Nanobody recognition of a PTS EIIA type-2 domain

A leucine on a surface helix, flanked by further nonpolar residues and with arginines toward the rim, marks the centre of the site examined here. The target is a PTS EIIA type-2 domain-containing protein from Gammaproteobacteria, and the binder is a nanobody. All structures and binding outcomes are computed predictions, not laboratory measurements.

Target sequence: MSDPTELGLHHFQALCGEALLSKKRIFERAAEVMGIALDLQSEPIYRALLAREKLGSTAIGEGVAIPHCRINHLSEAAGCLVSLKEPIDYGSTDGSEVDIIFVLLVPEQATQDHLNLLAGLARVFSESETRAKVRSANSAGQLTNLFITGAAP

Starting nanobody: EVQLVESGGRLVRTGGSLRLSCAASGFTDGIILEGWFRQAPGKEREVVAAIILIINYTWHADSVKGRFTISRDNAKNTVYLQMNSLKPEDTAVYYCAAQDESNPNSMDADYWGQGTQVTVSS

Predicted complex (target, then binder):
Amino acid sequence: MSDPTELGLHHFQALCGEALLSKKRIFERAAEVMGIALDLQSEPIYRALLAREKLGSTAIGEGVAIPHCRINHLSEAAGCLVSLKEPIDYGSTDGSEVDIIFVLLVPEQATQDHLNLLAGLARVFSESETRAKVRSANSAGQLTNLFITGAAP
Amino acid sequence: EVQLVESGGRLVRTGGSLRLSCAASGFTDGIILEGWFRQAPGKEREVVAAIILIINYTWHADSVKGRFTISRDNAKNTVYLQMNSLKPEDTAVYYCAAQDESNPNSMDADYWGQGTQVTVSS
């Protein structure tokens, strides 16, 4: 079983039980939260996520999507996990809805370590245990504890 | 067990183009990453491009970015490397490789093809 804390993710935000109704609203919210946390403008983040999604849905099945993009002026990869109160139509090819969104921002000069992190995220969310833990969480703190070693209970 | 078979390597002139193919067969359900590696004479094997299958994320090494493009045909279990604007320094044996979901080290491939020679002449 893959342990999400072993991904080595140092920059993490969580939004638990959000009442967001569309892909665009999710990207706007994540970009806003991450922009504040990283001291970056949110609009370039939002535009990059939309641009990536236009090339093809980032839904991976089982209610999960991993939108991702490269961002200038970012020194390390950063994540934002969003769990939704209600699943939404994400435009996936199998018609399934999405309630777990992990937004990943990667530096423009991505290295092999960033490739490893993104592959690890895909592996972690392919496991039903991980998805169940996300869906049962009642707070951003509980979500953070899944991914960040040493986060307070 | 997974088998990977590369094809398409040949001699081309500087500035030319070439497309490599890698057909995968066998039990491929657990493959999470596929990629192209190359090894030039006297040098260590290096990753050239990779794709993470379930999120459709592509990555290219800086030395080939803008010139090479990895892509995949899921129906055929085949990954491609389109190589444009070829340079003599691209001369190498090119290997297709794949990583199983059980492998925690993402750059340590579990399956390797036999390699295909690409030679770029002046």

Numbering runs sequentially along each chain, without an antibody scheme. The central leucine, target L115, initially meets binder L33 in CDR1, A50, I52, Y57 and W59 in CDR2, and M107 in CDR3. Each candidate is built on and compared with the template, meaning the best design so far. Replaced residues always belong to the binder, and the partners they touch belong to the target.

The first candidate is I52V/N56G/Y57D in CDR2, or in the notation used here, I52→V/N56→G/Y57→D. I52 rests against L115, L118 and A119, N56 grazes R52, and Y57 covers H68, L115 and L118 while hydrogen bonding to R70. It scores far below the template. No reliable pose emerges, so the loss cannot be traced to one replacement.

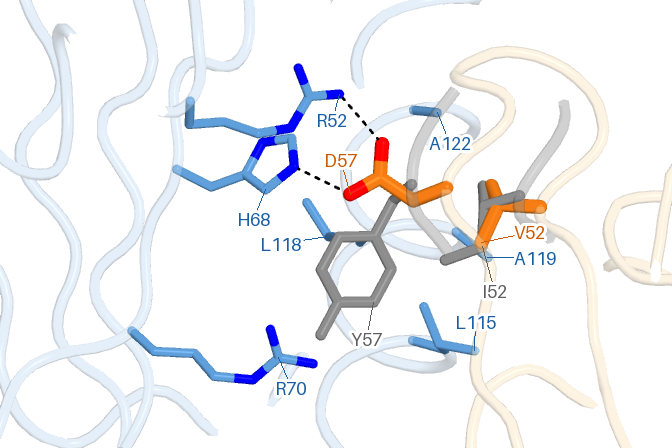
Y57→D and I52→V near target H68, R70, L115 and L118, with old side chains gray, new ones orange and target residues blue. Here and below, any dashes link polar atoms that lie close in one sampled model; some don't hold up in repeat predictions, and the text doesn't count them.

L33→N/N56→H/S106→R spans all three loops: L33 touches L115, N56 skirts R52, and S106 hydrogen bonds to N116. This combination is predicted to diminish binding. Its placement is uncertain, though a polar amide beside L115 or a bulky arginine beside N116 could be responsible.

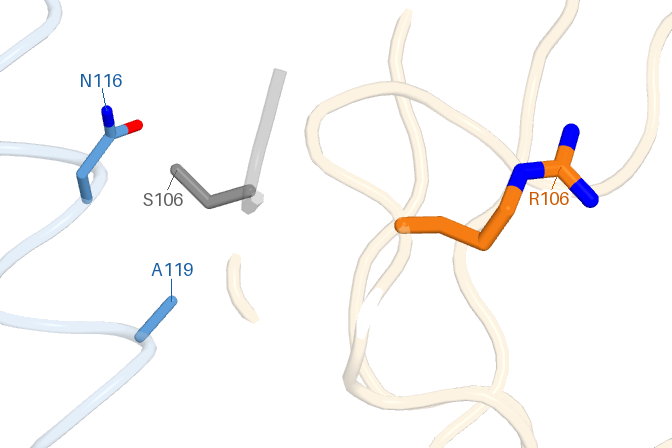
S106→R beside target N116 and A119, overlaid on the template pose.

In A50→Y/I55→M/T58→Y, the original A50 meets L115, T58 brushes R70, and I55 lies against I66 and L118 with a backbone hydrogen bond to R52. The result falls far below the template, without a dependable complex. The added rings may overcrowd CDR2.

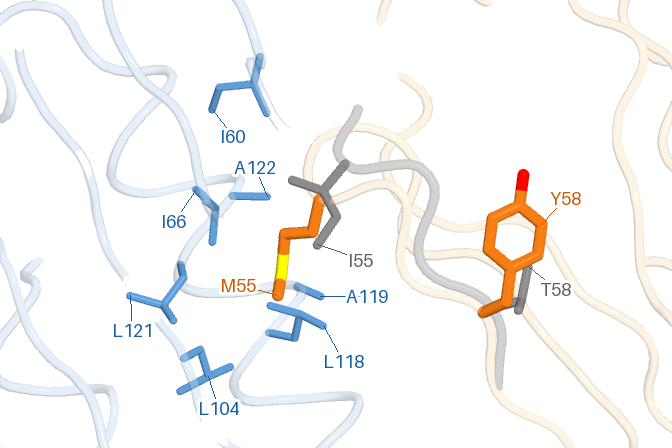
I55→M and T58→Y on the template pose, with target I60, I66 and L118.

Next, Y57→D alone replaces the tyrosine that touches H68, R70, L115 and L118. It scores below the template and yields no trustworthy pose. Although aspartate could in principle pair with R70, a short, charged side chain probably covers the leucines poorly.

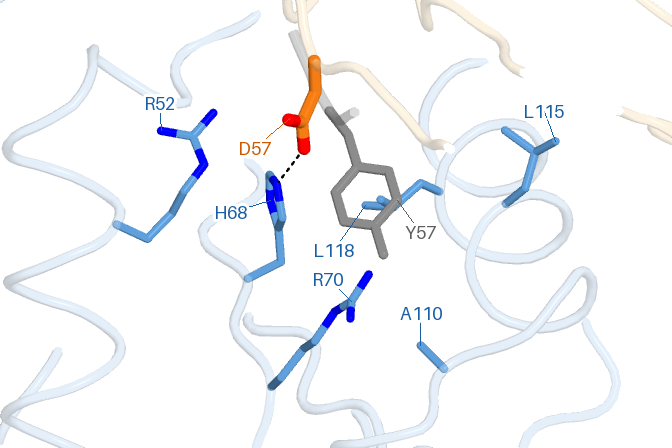
Y57→D among target H68, R70, L115 and L118.

I55→V removes one carbon from the side chain facing I66 and L118. The replacement is predicted to diminish binding sharply. The binder no longer docks convincingly, suggesting that this nonpolar patch is sensitive to side-chain reach and shape.

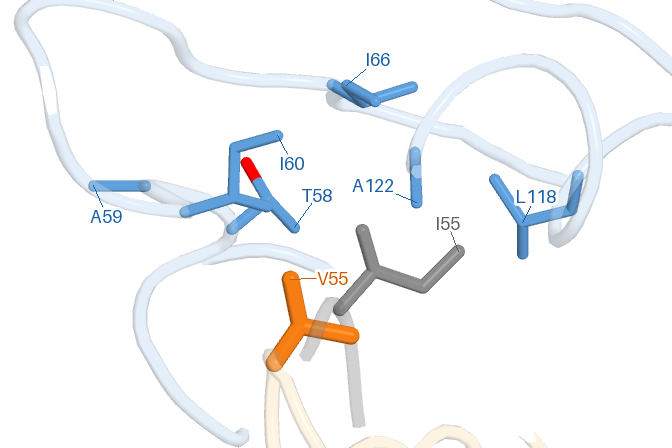
I55→V near target I60, I66 and L118.

I55→W/W59→N/P104→Q alters the same isoleucine, along with W59, which lies over Q112 and L115, and P104, at the fringe of R123. This candidate scores far below the template, and its pose is unresolved. Tryptophan may be too large at 55, or the ring at 59 may be missed.

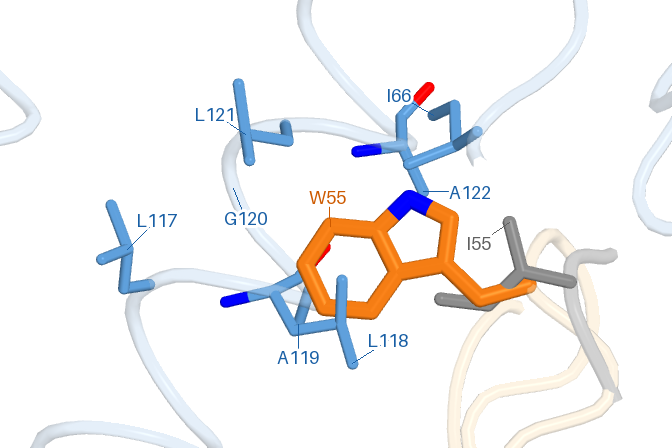
I55→W overlaid on the template pose, near target I66, L118 and A122.

I52→V/P104→V/N105→F trims the isoleucine against L115, L118 and A119 and changes two CDR3 residues: P104, which skims R123, and N105, which has no stable partner. It is predicted to boost binding and becomes the template. V52 keeps the old contacts, V104 grazes N116, and the F105 backbone hydrogen bonds to Q112 and N116. Binder I32 and L33 also reach A119, although the bond from Y57 to target R70 disappears. A reseated CDR3 plausibly explains the gain, but no replacement is tested separately.

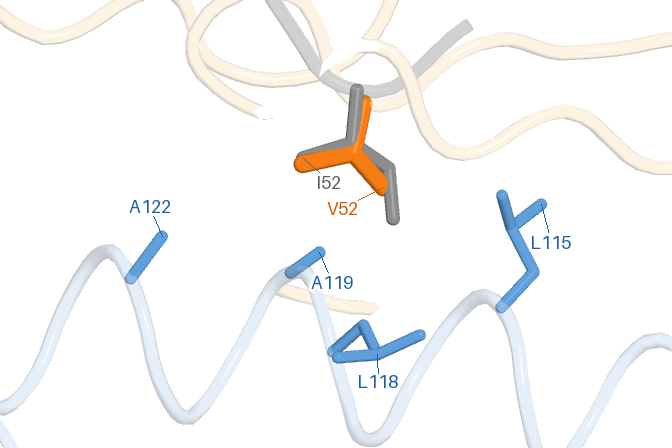
I52→V facing target L115, L118 and A119.

A50→M/I55→Y/W59→T returns to CDR2, where A50 touches L115, I55 now meets R52, H68 and L118, and W59 spans T111, Q112 and L115. Predicted binding is greatly diminished. With no credible pose, crowding at 50, a misplaced hydroxyl at 55 and lost packing at 59 all remain possible causes.

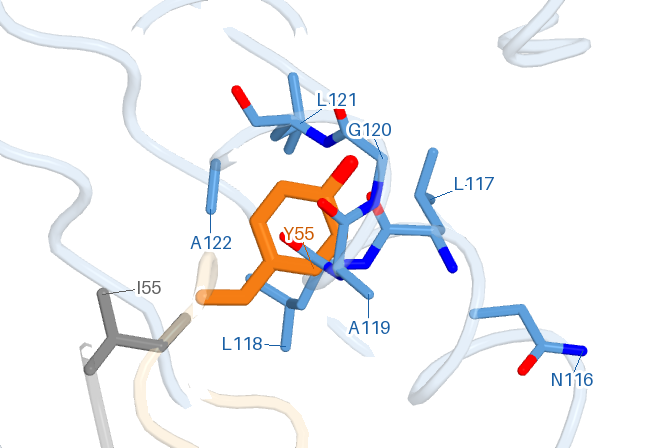
I55→Y on the template pose, beside target L118, A119 and A122.

I32→T/A50→F/W59→Y revisits A50 and W59 around L115, and includes CDR1 residue I32, which leans on A119 and R123. It scores far below the template and cannot be placed reliably. Every enlargement of A50 accompanies a steep loss, hinting at limited room, although other replacements are always present.

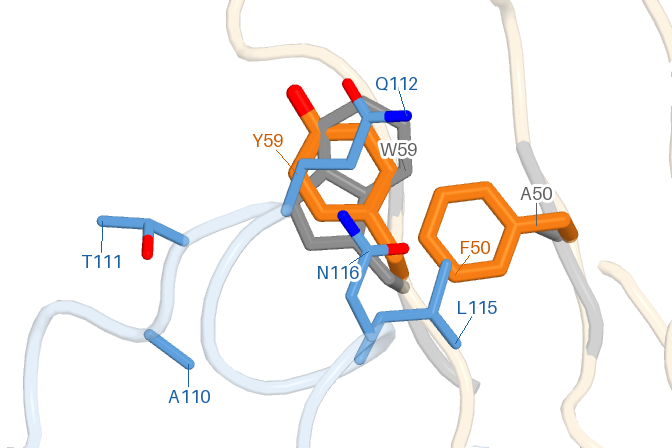
W59→Y and A50→F overlaid on the template pose, near target T111, Q112 and L115.

I55→P/Y57→F/N103→S replaces two neighbours of H68 and L118, together with N103, which touches A119 and G120 and hydrogen bonds to R123. The candidate scores below the template. P55 contacts I60, I66 and H68, and F57 retains the tyrosine's packing and adds R70, but S103 loses hold of the target. The cost may lie there or at position 55, which gives up L118 and its backbone bond to R52.

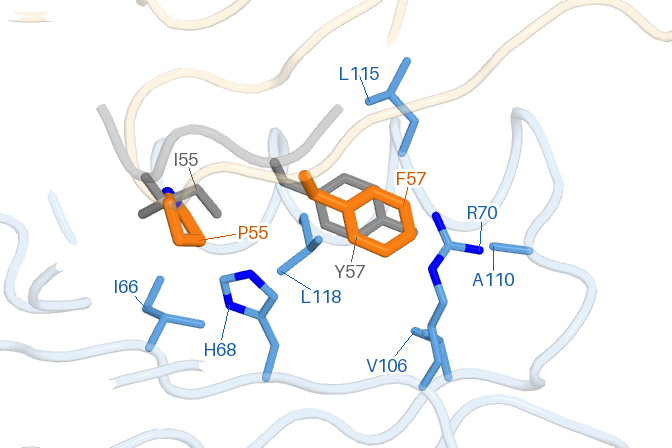
Y57→F and I55→P among target I66, H68, R70 and L118.

Y57→D recurs on the present template, where the tyrosine lies against H68, L115 and L118. It is predicted to diminish binding severely, leaving no clear pose. Since this template already lacks the hydrogen bond to R70, the ring's packing appears to be what matters.

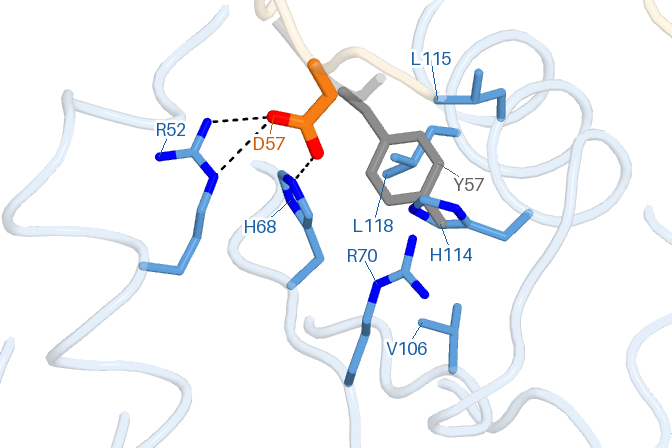
Y57→D with target H68, R70, L115 and L118.

V52→M/Y57→M/V104→Y changes two residues bearing on L115 and L118 and a valine lightly touching N116. It lands far below the template, with no settled arrangement. Flexible methionines may fit the helix less well than a compact valine and a flat ring.

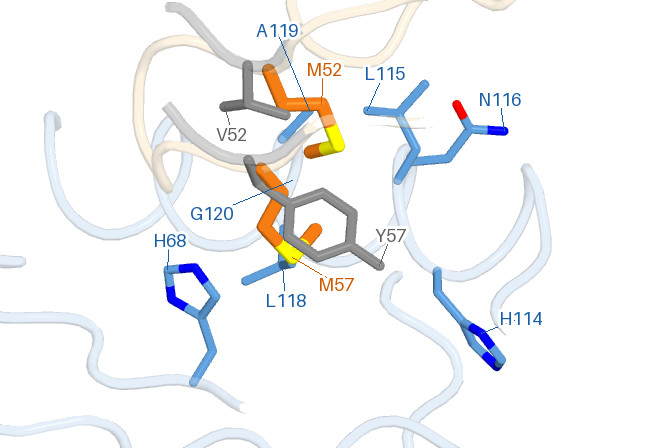
Y57→M and V52→M on the template pose, near target H68, L115 and L118.

I55→F replaces only the isoleucine that touches H68 and L118 and bonds through its backbone to R52. It scores above the template and is carried forward. F55 preserves these contacts and extends to target T58, I60 and I66. The ring probably fills the patch more completely, outweighing losses elsewhere, such as the bond from binder N103 to R123.

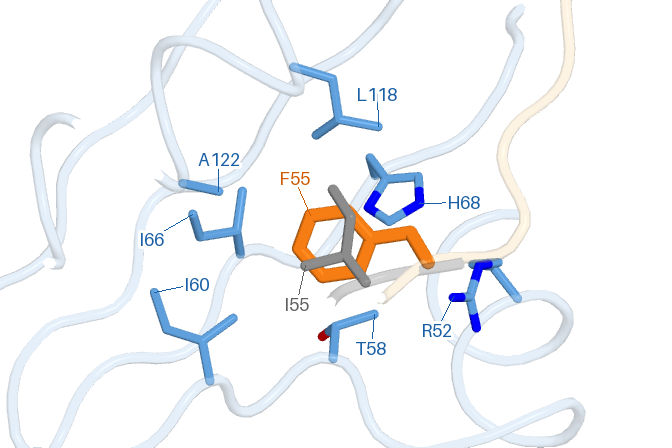
I55→F amid target T58, I60, I66, H68 and L118.

I32→L/F55→V/Q99→A exchanges that ring, the isoleucine on A119 and R123, and a CDR3 glutamine without a steady partner. The set is predicted to diminish binding greatly. V55 no longer reaches target T58, I60 or I66, and L32 loses A119. Given the earlier result for valine alone, position 55 is a likely contributor.

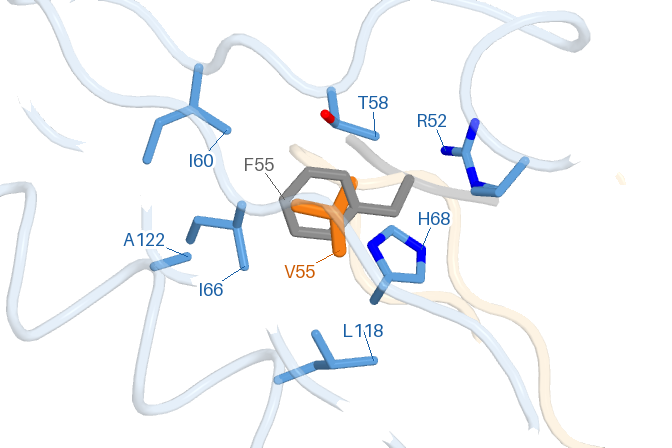
F55→V with target T58, I60, I66 and L118.

In L33→I/I54→K/A109→Y, the outgoing L33 contacts L115 and A119, I54 only brushes I60 and A122, and A109 in CDR3 has no lasting contact. The candidate scores above the template and takes its place. I33 adds N116, K54 settles against I60, and Y109 stays free of the target. Framework V47 now meets Q112 and F55 gains A122, while backbone bonds to R52 and R123 are lost. A small shift in seating may underlie the gain, but the contacts single out no cause.

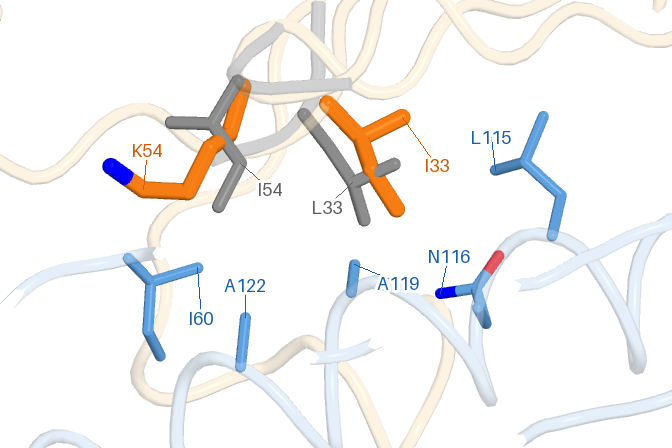
L33→I and I54→K near target I60, L115, N116 and A119.

V104→P/F105→R/M107→F alters CDR3. In the current template, V104 touches N116, A119 and G120 and forms a backbone bond to N116. F105 nestles among S2, D3, P4, L7, G120 and V124, and M107 meets L7, Q112, D113 and N116. Binding is predicted to diminish steeply. P104 merely grazes S2 and R123, R105 finds no stable partner, and F107 keeps only N116. The loop largely disengages, perhaps because proline lacks a backbone NH and arginine suits the mostly nonpolar niche poorly.

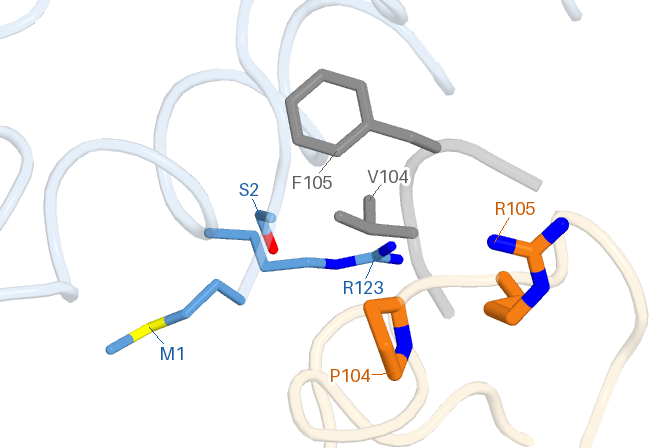
F105→R and V104→P near target M1, S2 and R123, with the template laid onto the candidate's pose.

The best design overall carries L33→I/I52→V/I54→K/I55→F/P104→V/N105→F/A109→Y. It scores far above the starting nanobody, and its interface is predicted with confidence.

Final nanobody: EVQLVESGGRLVRTGGSLRLSCAASGFTDGIIIEGWFRQAPGKEREVVAAIVLKFNYTWHADSVKGRFTISRDNAKNTVYLQMNSLKPEDTAVYYCAAQDESNVFSMDYDYWGQGTQVTVSS

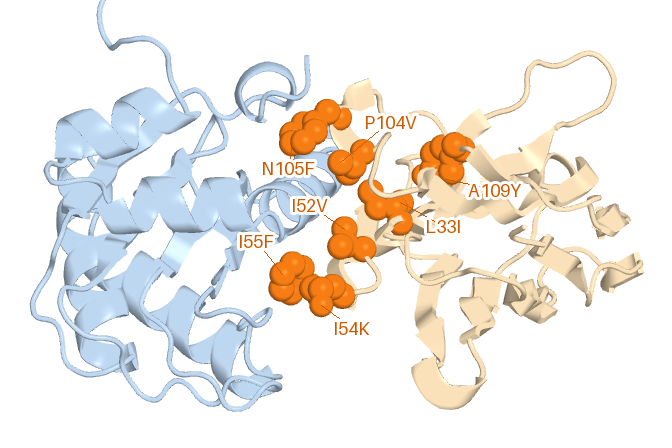
The final complex, with the target pale blue, the binder pale orange and the replaced side chains as orange spheres.

The predictions favor compact nonpolar residues at binder positions 32, 33, 50 and 52, covering target L115 and A119, with aromatic rings around them. The firmest evidence supports phenylalanine at 55, against target I60, I66 and L118, and tyrosine at 57, across H68 and the leucines. Grouped replacements give more tentative support to W59 beside target Q112, and to a hydrophobic CDR3 in which V104, F105 and M107 engage the helix around target N116 and the N-terminal segment. The predictions disfavor valine at 55 and aspartate at 57 and, less certainly, bulk at 50, loss of the tryptophan at 59 and charge at 105.